# A nanobody against a cupin type-2 domain-containing protein

Target, cupin type-2 domain-containing protein: MVSLQSLDDLEGEPHAELFPGEEPQTIRLSLDEGEEIAPHQHPDRQIVFHQLSGAVDVTLGEETYELSPGDVARFDGDQYVSPKARSDSEALLVLAPREE

Starting nanobody, numbered sequentially along the chain: QVQLVESGGGLVQAGGSLRLSCAASGSVSGILYMGWYRQAPGKQRELVAAITNDGIPHYADSVKGRFTISRDNAKNTVYLQMNSLKPGDTAVYYCNLLSESDLGLNSYWGQGTQVTVSS

This is the structural model for those sequences.
Amino acid sequence: MVSLQSLDDLEGEPHAELFPGEEPQTIRLSLDEGEEIAPHQHPDRQIVFHQLSGAVDVTLGEETYELSPGDVARFDGDQYVSPKARSDSEALLVLAPREE
Amino acid sequence: QVQLVESGGGLVQAGGSLRLSCAASGSVSGILYMGWYRQAPGKQRELVAAITNDGIPHYADSVKGRFTISRDNAKNTVYLQMNSLKPGDTAVYYCNLLSESDLGLNSYWGQGTQVTVSS
Repeated sequence: MVSLQSLDDLEGEPHAELFPGEEPQTIRLSLDEGEEIAPHQHPDRQIVFHQLSGAVDVTLGEETYELSPGDVARFDGDQYVSPKARSDSEALLVLAPREE
Repeated sequence: QVQLVESGGGLVQAGGSLRLSCAASGSVSGILYMGWYRQAPGKQRELVAAITNDGIPHYADSVKGRFTISRDNAKNTVYLQMNSLKPGDTAVYYCNLLSESDLGLNSYWGQGTQVTVSS
């Protein structure tokens, strides 16, 4: 059995769930230029952040990483994360359970 | 659904103080943070301050040392104490709440409250 979703069919900003209630949690992140999400944690998660369009600065703790289309970052959700869009942006986020 | 109600905005002279409140009503679970953004005419909305569910604050550089965010978990209410106000702090201030539930991440916004700082 496959769950299939097109990103363009989703509703919701800045976050839209692809498969509500299912693991791994899969989210489309949409940010307008200059838009920022306050620092927060996703406890007990490992995060894959796949930049699809536009550029986003992702701050993890005290360090900031610029993601361009095609870049993929993987980081621990116990860190404080704060994305800020340099331009109108979309990314695909997968929040997987942490082992142990 | 969650509704956010802001209060405490108004007109104040430079150097003055205001305290904003924002109460969340409705069934709220999984709060990741509550905080404040602001938007001045012709500018993009910017983060001002946020506080996590466990009480960790974050501030924009432009307000550090002047603004203090705090939270009453029993009331799901966040406060922004704004001291030493400057004309550049003039904006509509929006309360913002990010939560995670079984249905995913949800961002909620208040209607905004005007803060005007006169020189």

All structures and effects on binding described here are computed rather than measured.

## The rim of the interface

The first candidate combines A50L in CDR2 with S107F in CDR3, and it ranks far worse than the starting nanobody, the initial reference. Ala50 only grazes target Ala38, as Ser107 does target Pro14. With both enlarged, no reliable complex is predicted. Crowding is plausible, but neither substitution can be singled out.

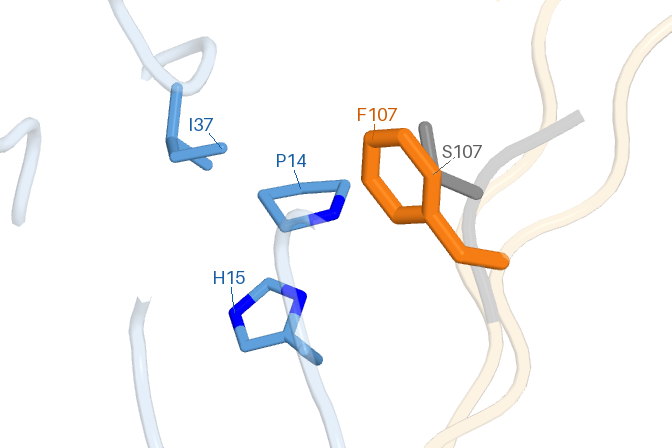
S107F near target Pro14, His15 and Ile37, with the old side chain gray, the new one orange and target residues blue. The close-ups each come from a single predicted structure, whose polar contacts are dashed; the discussion ignores those that don't recur across predictions.

Pairing L32Q in CDR1 with I56Y in CDR2 is predicted to be harmful. Leu32 rests against target His40, whereas glutamine merely brushes His40, Gln41 and Pro43. Tyr56 loses isoleucine's light touch on target Tyr80. The binder's Glu100 gains contact with target His42, apparently too little to offset the lost nonpolar packing.

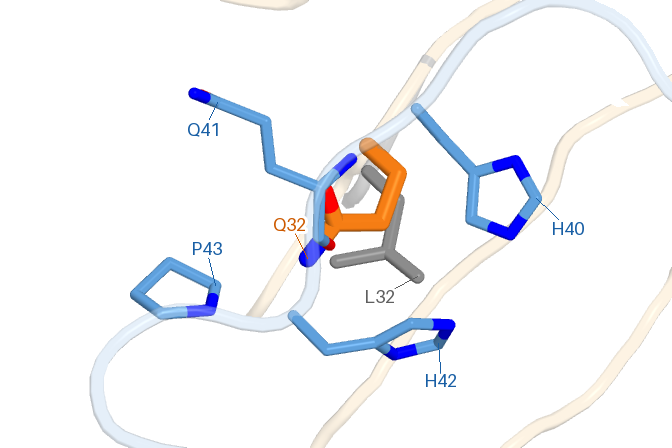
L32Q beside target His40, Gln41, His42 and Pro43.

## CDR2 at target Pro39 and Tyr80

H58F outperforms the reference in silico and takes its place. Histidine lies against target Pro39, while phenylalanine also engages Tyr80. A less polar ring may suit these cyclic side chains. A salt bridge also appears between binder Arg45 and target Glu35, so the gain need not be purely local.

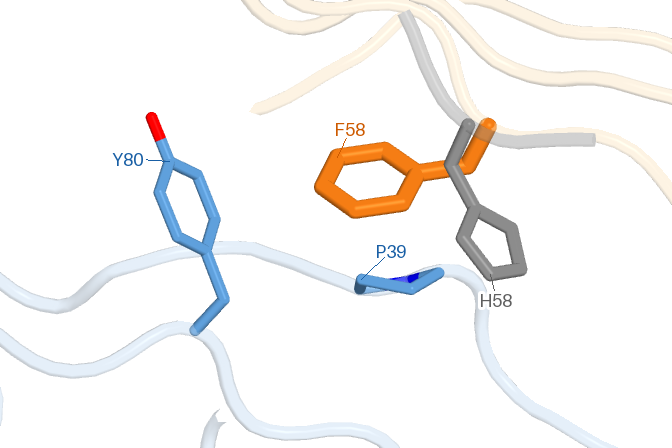
H58F with target Pro39 and Tyr80.

The candidate carrying D54W ranks worse. Asp54 hydrogen-bonds to target Tyr80, and tryptophan makes no lasting contact with the target. The likely cost is the carboxylate, a good acceptor for a tyrosine hydroxyl that an indole cannot replace.

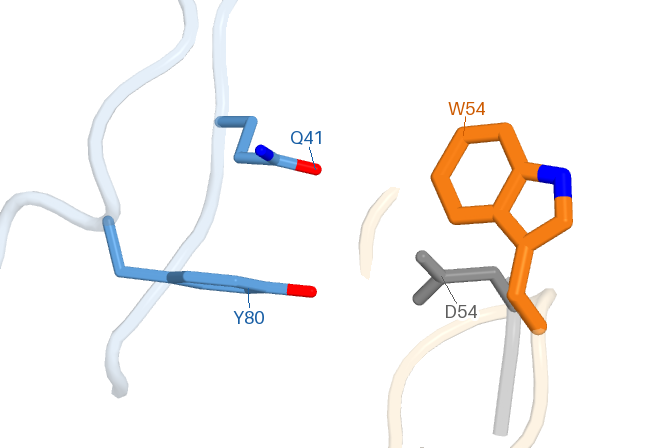
D54W near target Gln41 and Tyr80.

Together, F58V and the CDR3 substitution L103A underperform by a wide margin in silico. Valine keeps target Pro39 but loses Tyr80, and alanine gives up Leu103's faint contacts with target Glu17 and Pro20. Binder Glu100 gains a hydrogen bond to target His42, but the framework loses both the Arg45 salt bridge and Gln44's hydrogen bond to the backbone of target Glu33. Such scattered changes suggest a shifted fit that cannot be assigned to either substitution.

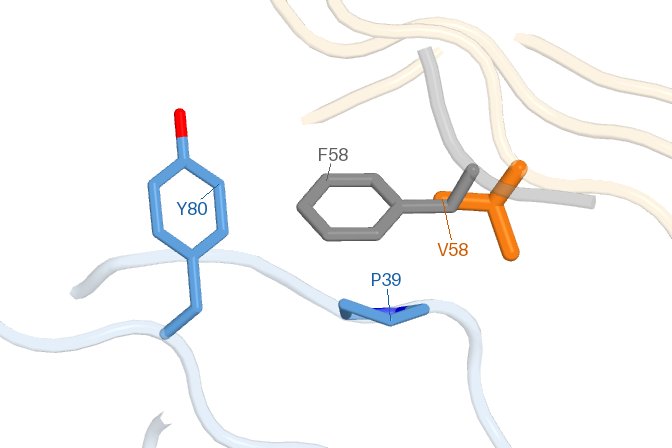
F58V with target Pro39 and Tyr80.

## The Pro14 edge and the Pro39 patch

S107T is predicted to be helpful and is carried forward. In the current reference, Ser107 already sits against target Pro14, and threonine does likewise. Its extra methyl could improve the fit to the proline ring, but the contacts offer no clear explanation, and the binder's Arg45 salt bridge disappears.

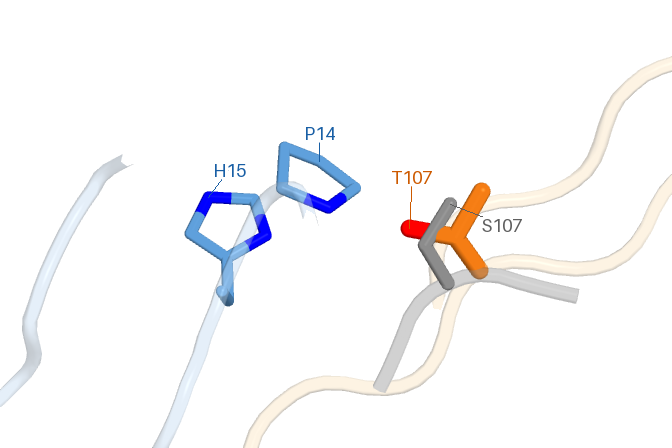
S107T beside target Pro14 and His15.

With F58L, the nanobody ranks far worse. Phe58 spans target Pro39 and Tyr80, whereas the leucine variant yields no dependable binding arrangement. Hydrophobicity alone seems insufficient here. A branched side chain may fit poorly where a flat ring is accommodated.

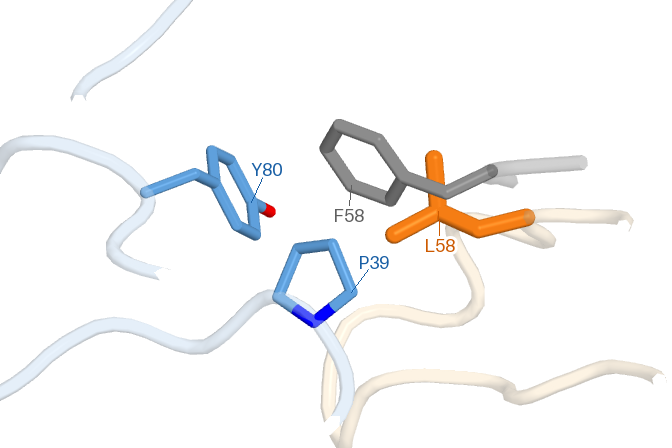
F58L near target Pro39 and Tyr80.

## CDR3 along target His15 to Ile27

L105S is predicted to be very harmful. Leu105 nestles against target His15, Ile27 and His42, while its backbone hydrogen-bonds to target Glu17. With serine, the complex cannot be modelled with confidence. This suggests that leucine is a hydrophobic anchor whose space a small polar group cannot fill.

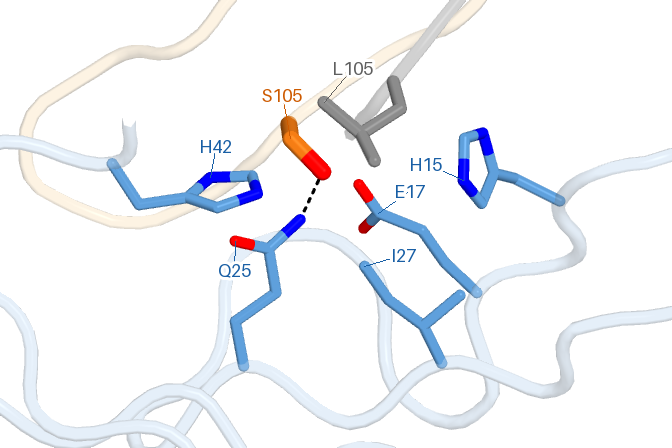
L105S among target His15, Glu17, Gln25, Ile27 and His42.

Next door, G104Q ranks better and joins the reference. Glycine only skims target Glu17 and Gln25, but glutamine lays a side chain against Glu17. The binder's Leu103 also settles onto the target loop of Gly21, Glu22 and Glu23. Replacing a flexible glycine may therefore both add surface and steady CDR3.

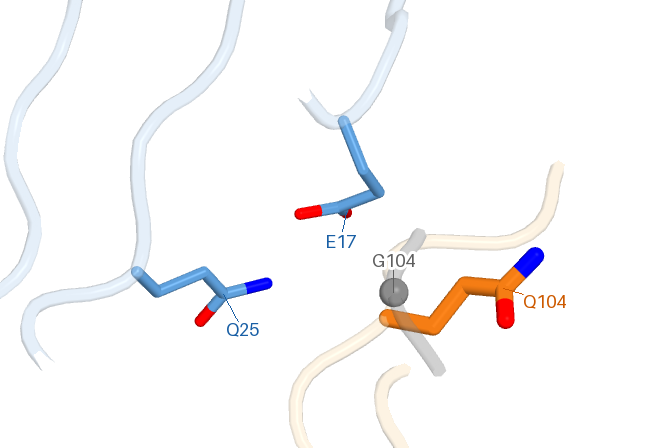
G104Q with target Glu17 and Gln25.

The combination of L98Y and E100S, both in CDR3, underperforms severely in silico. Tyr98 keeps leucine's contacts with target His15 and His40, reaches Ile37 and hydrogen-bonds to His15. Ser100 loses glutamate's marginal contact with target Gln25, which binder Leu103 now leans against. The added contacts do not explain the decline, and this pair alone cannot show which substitution causes it.

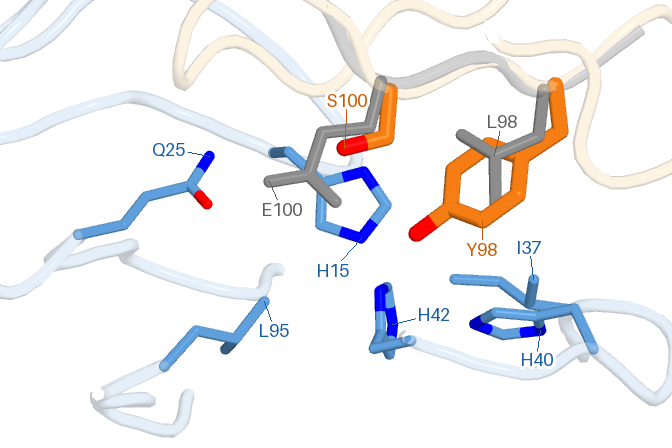
L98Y and E100S near target His15, Gln25, Ile37, His40, His42 and Leu95.

L103T ranks worse than the reference. Leucine covers target Gly21, Glu22 and Glu23. Threonine retains the backbone hydrogen bond to target Gln25, presses against that residue and adds a hydrogen bond to the Gly21 backbone, but loses the packing along the loop. Broad coverage seems to matter more than a polar bond that must compete with water.

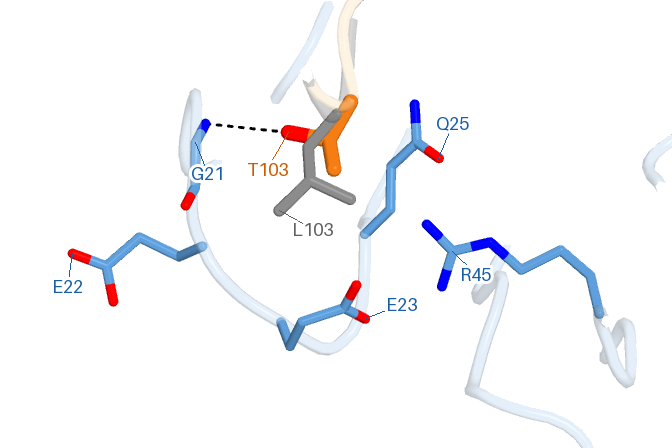
L103T near target Gly21, Glu22, Glu23, Gln25 and Arg45.

## Position 58 and the Gln25 site

F58S is predicted to be harmless, ranking about level with the reference, which keeps phenylalanine. Serine maintains contact with target Pro39 but not Tyr80. An aromatic ring is thus dispensable in this background, and losing Tyr80 is unlikely to account by itself for the valine and leucine results. Poor accommodation of branched side chains is a possible reading, though the contacts do not establish it.

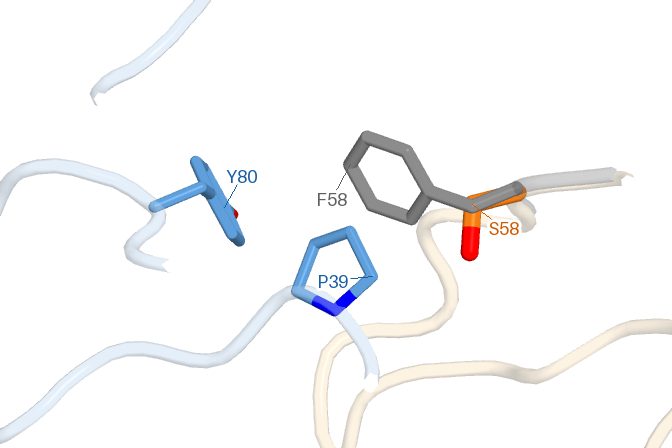
F58S with target Pro39 and Tyr80.

The candidate with S99Q and E100N in CDR3 outperforms the reference in silico, and both substitutions are retained. Position 99 has no persistent target contact before or after. Asn100 hydrogen-bonds to target Gln25, which Glu100 hardly reaches in the reference, while binder Leu103 loses its backbone bond to Gln25. A neutral amide may suit a site near so many target glutamates, but the gain belongs to the pair.

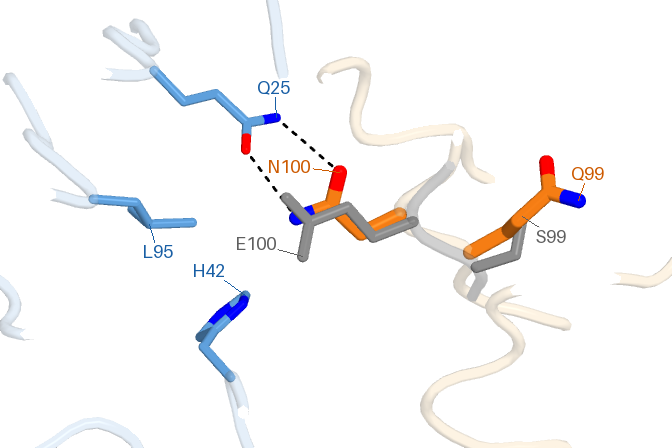
E100N and S99Q with target Gln25, His42 and Leu95.

## Side-chain size around the target's histidines

On its own, L98Y is predicted to be harmful. Leu98 now contacts target His40, and tyrosine again adds His15 and Ile37, with a hydrogen bond to His15. Binder Leu103 also regains its backbone bond to target Gln25. These contacts do not explain the loss, though strain or the cost of burying a hydroxyl might. Tyrosine probably contributes to the earlier decline with E100S as well.

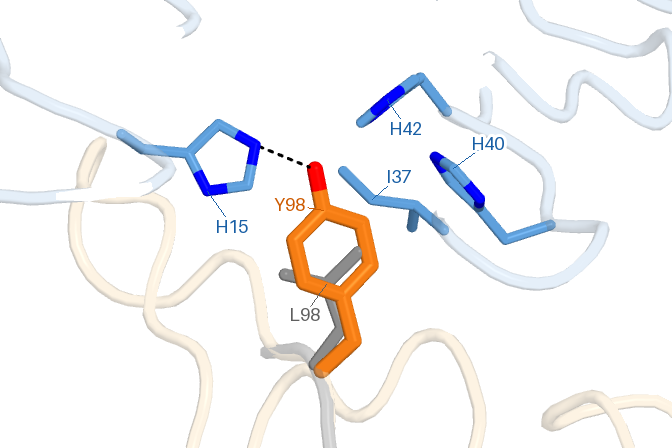
L98Y among target His15, Ile37, His40 and His42.

The reversion T107S ranks about the same as the reference, so threonine stays. Close contact with target Pro14 fades to a light touch with serine. Threonine's earlier advantage therefore seems to depend on the surrounding sequence, and either small hydroxyl-bearing residue serves here.

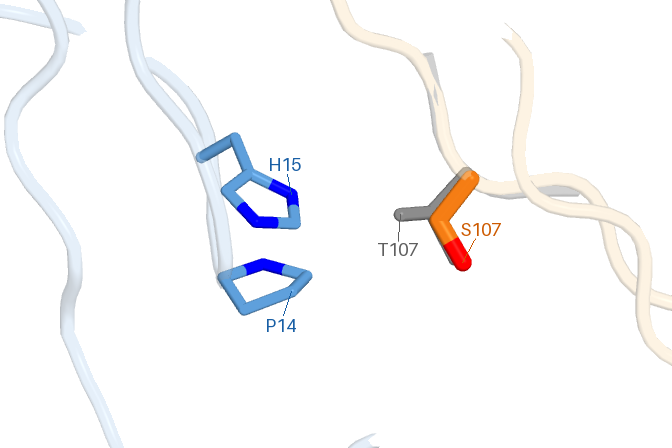
T107S beside target Pro14 and His15.

A50G together with L105V underperforms in silico. Glycine removes alanine's slight contact with target Ala38. Valine preserves the packing with target His15 and Ile27 and the backbone bond to Glu17, but falls short of His42. Binder Leu103 gains packing and a backbone bond with target Gln25. A shortened anchor would fit the L105S result, although A50G may share the cost.

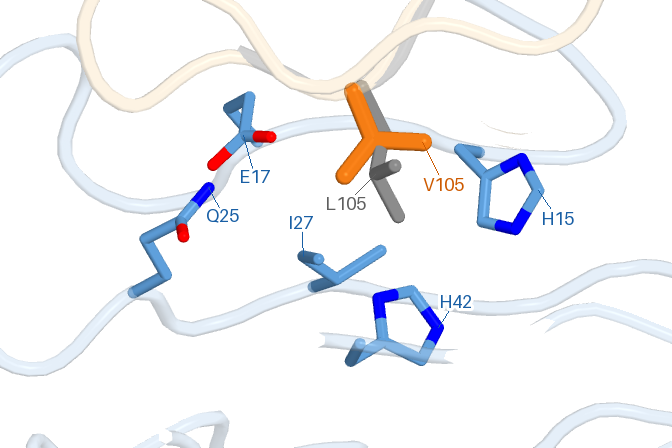
L105V among target His15, Glu17, Gln25, Ile27 and His42.

In CDR1, L32Y ranks worse. Tyrosine retains leucine's contact with target His40 and extends to His42 and Pro43, so the contacts alone do not account for the result. Considering the glutamine variant too, a compact nonpolar side chain may suit this site best.

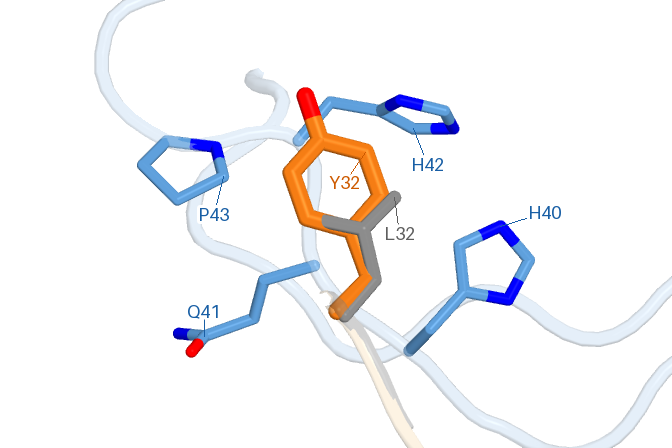
L32Y beside target His40, Gln41, His42 and Pro43.

## The assembled interface

The best design carries H58F, S99Q, E100N, G104Q and S107T. It ranks far better than the starting nanobody, and its interface is predicted with confidence.

Its sequence is: QVQLVESGGGLVQAGGSLRLSCAASGSVSGILYMGWYRQAPGKQRELVAAITNDGIPFYADSVKGRFTISRDNAKNTVYLQMNSLKPGDTAVYYCNLLQNSDLQLNTYWGQGTQVTVSS

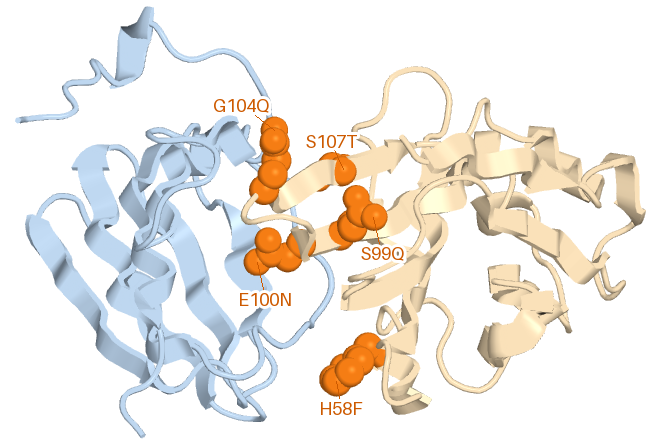
The final complex, with the target pale blue, the nanobody pale orange and side chains that differ from the start as orange spheres.

## What the target wants from a binder

The predictions favor leucines of well-matched size in CDR1 and CDR3. Leu105 anchors against target His15, Ile27 and His42, Leu32 and Leu98 meet target His40, and Leu103 covers target Gly21 to Glu23. They also favor Gln104 against target Glu17, the Gln99 and Asn100 pair with asparagine bonding to target Gln25, and threonine or serine at 107 beside target Pro14.

In CDR2, the modelled preference is for Asp54 as a hydrogen-bond partner to target Tyr80, which binder Thr52 and Ile56 also contact. Phenylalanine at 58 bridges target Pro39 and Tyr80, though serine is tolerated. Binder Tyr33, Tyr37, Gln44 and Leu47 hold the target stretch from Glu33 to His40, partly through backbone hydrogen bonds, but their preferences are untested.

The predictions disfavor tyrosine at binder positions 32 and 98, tryptophan at 54, leucine at 58, threonine at 103 and serine at 105. Valine at 58 or 105 and bulky residues at 50 or 107 are suspect only from paired substitutions. On this surface, extra contacts do not reliably improve predicted binding, and a side chain that fits appears more valuable than one that simply reaches further.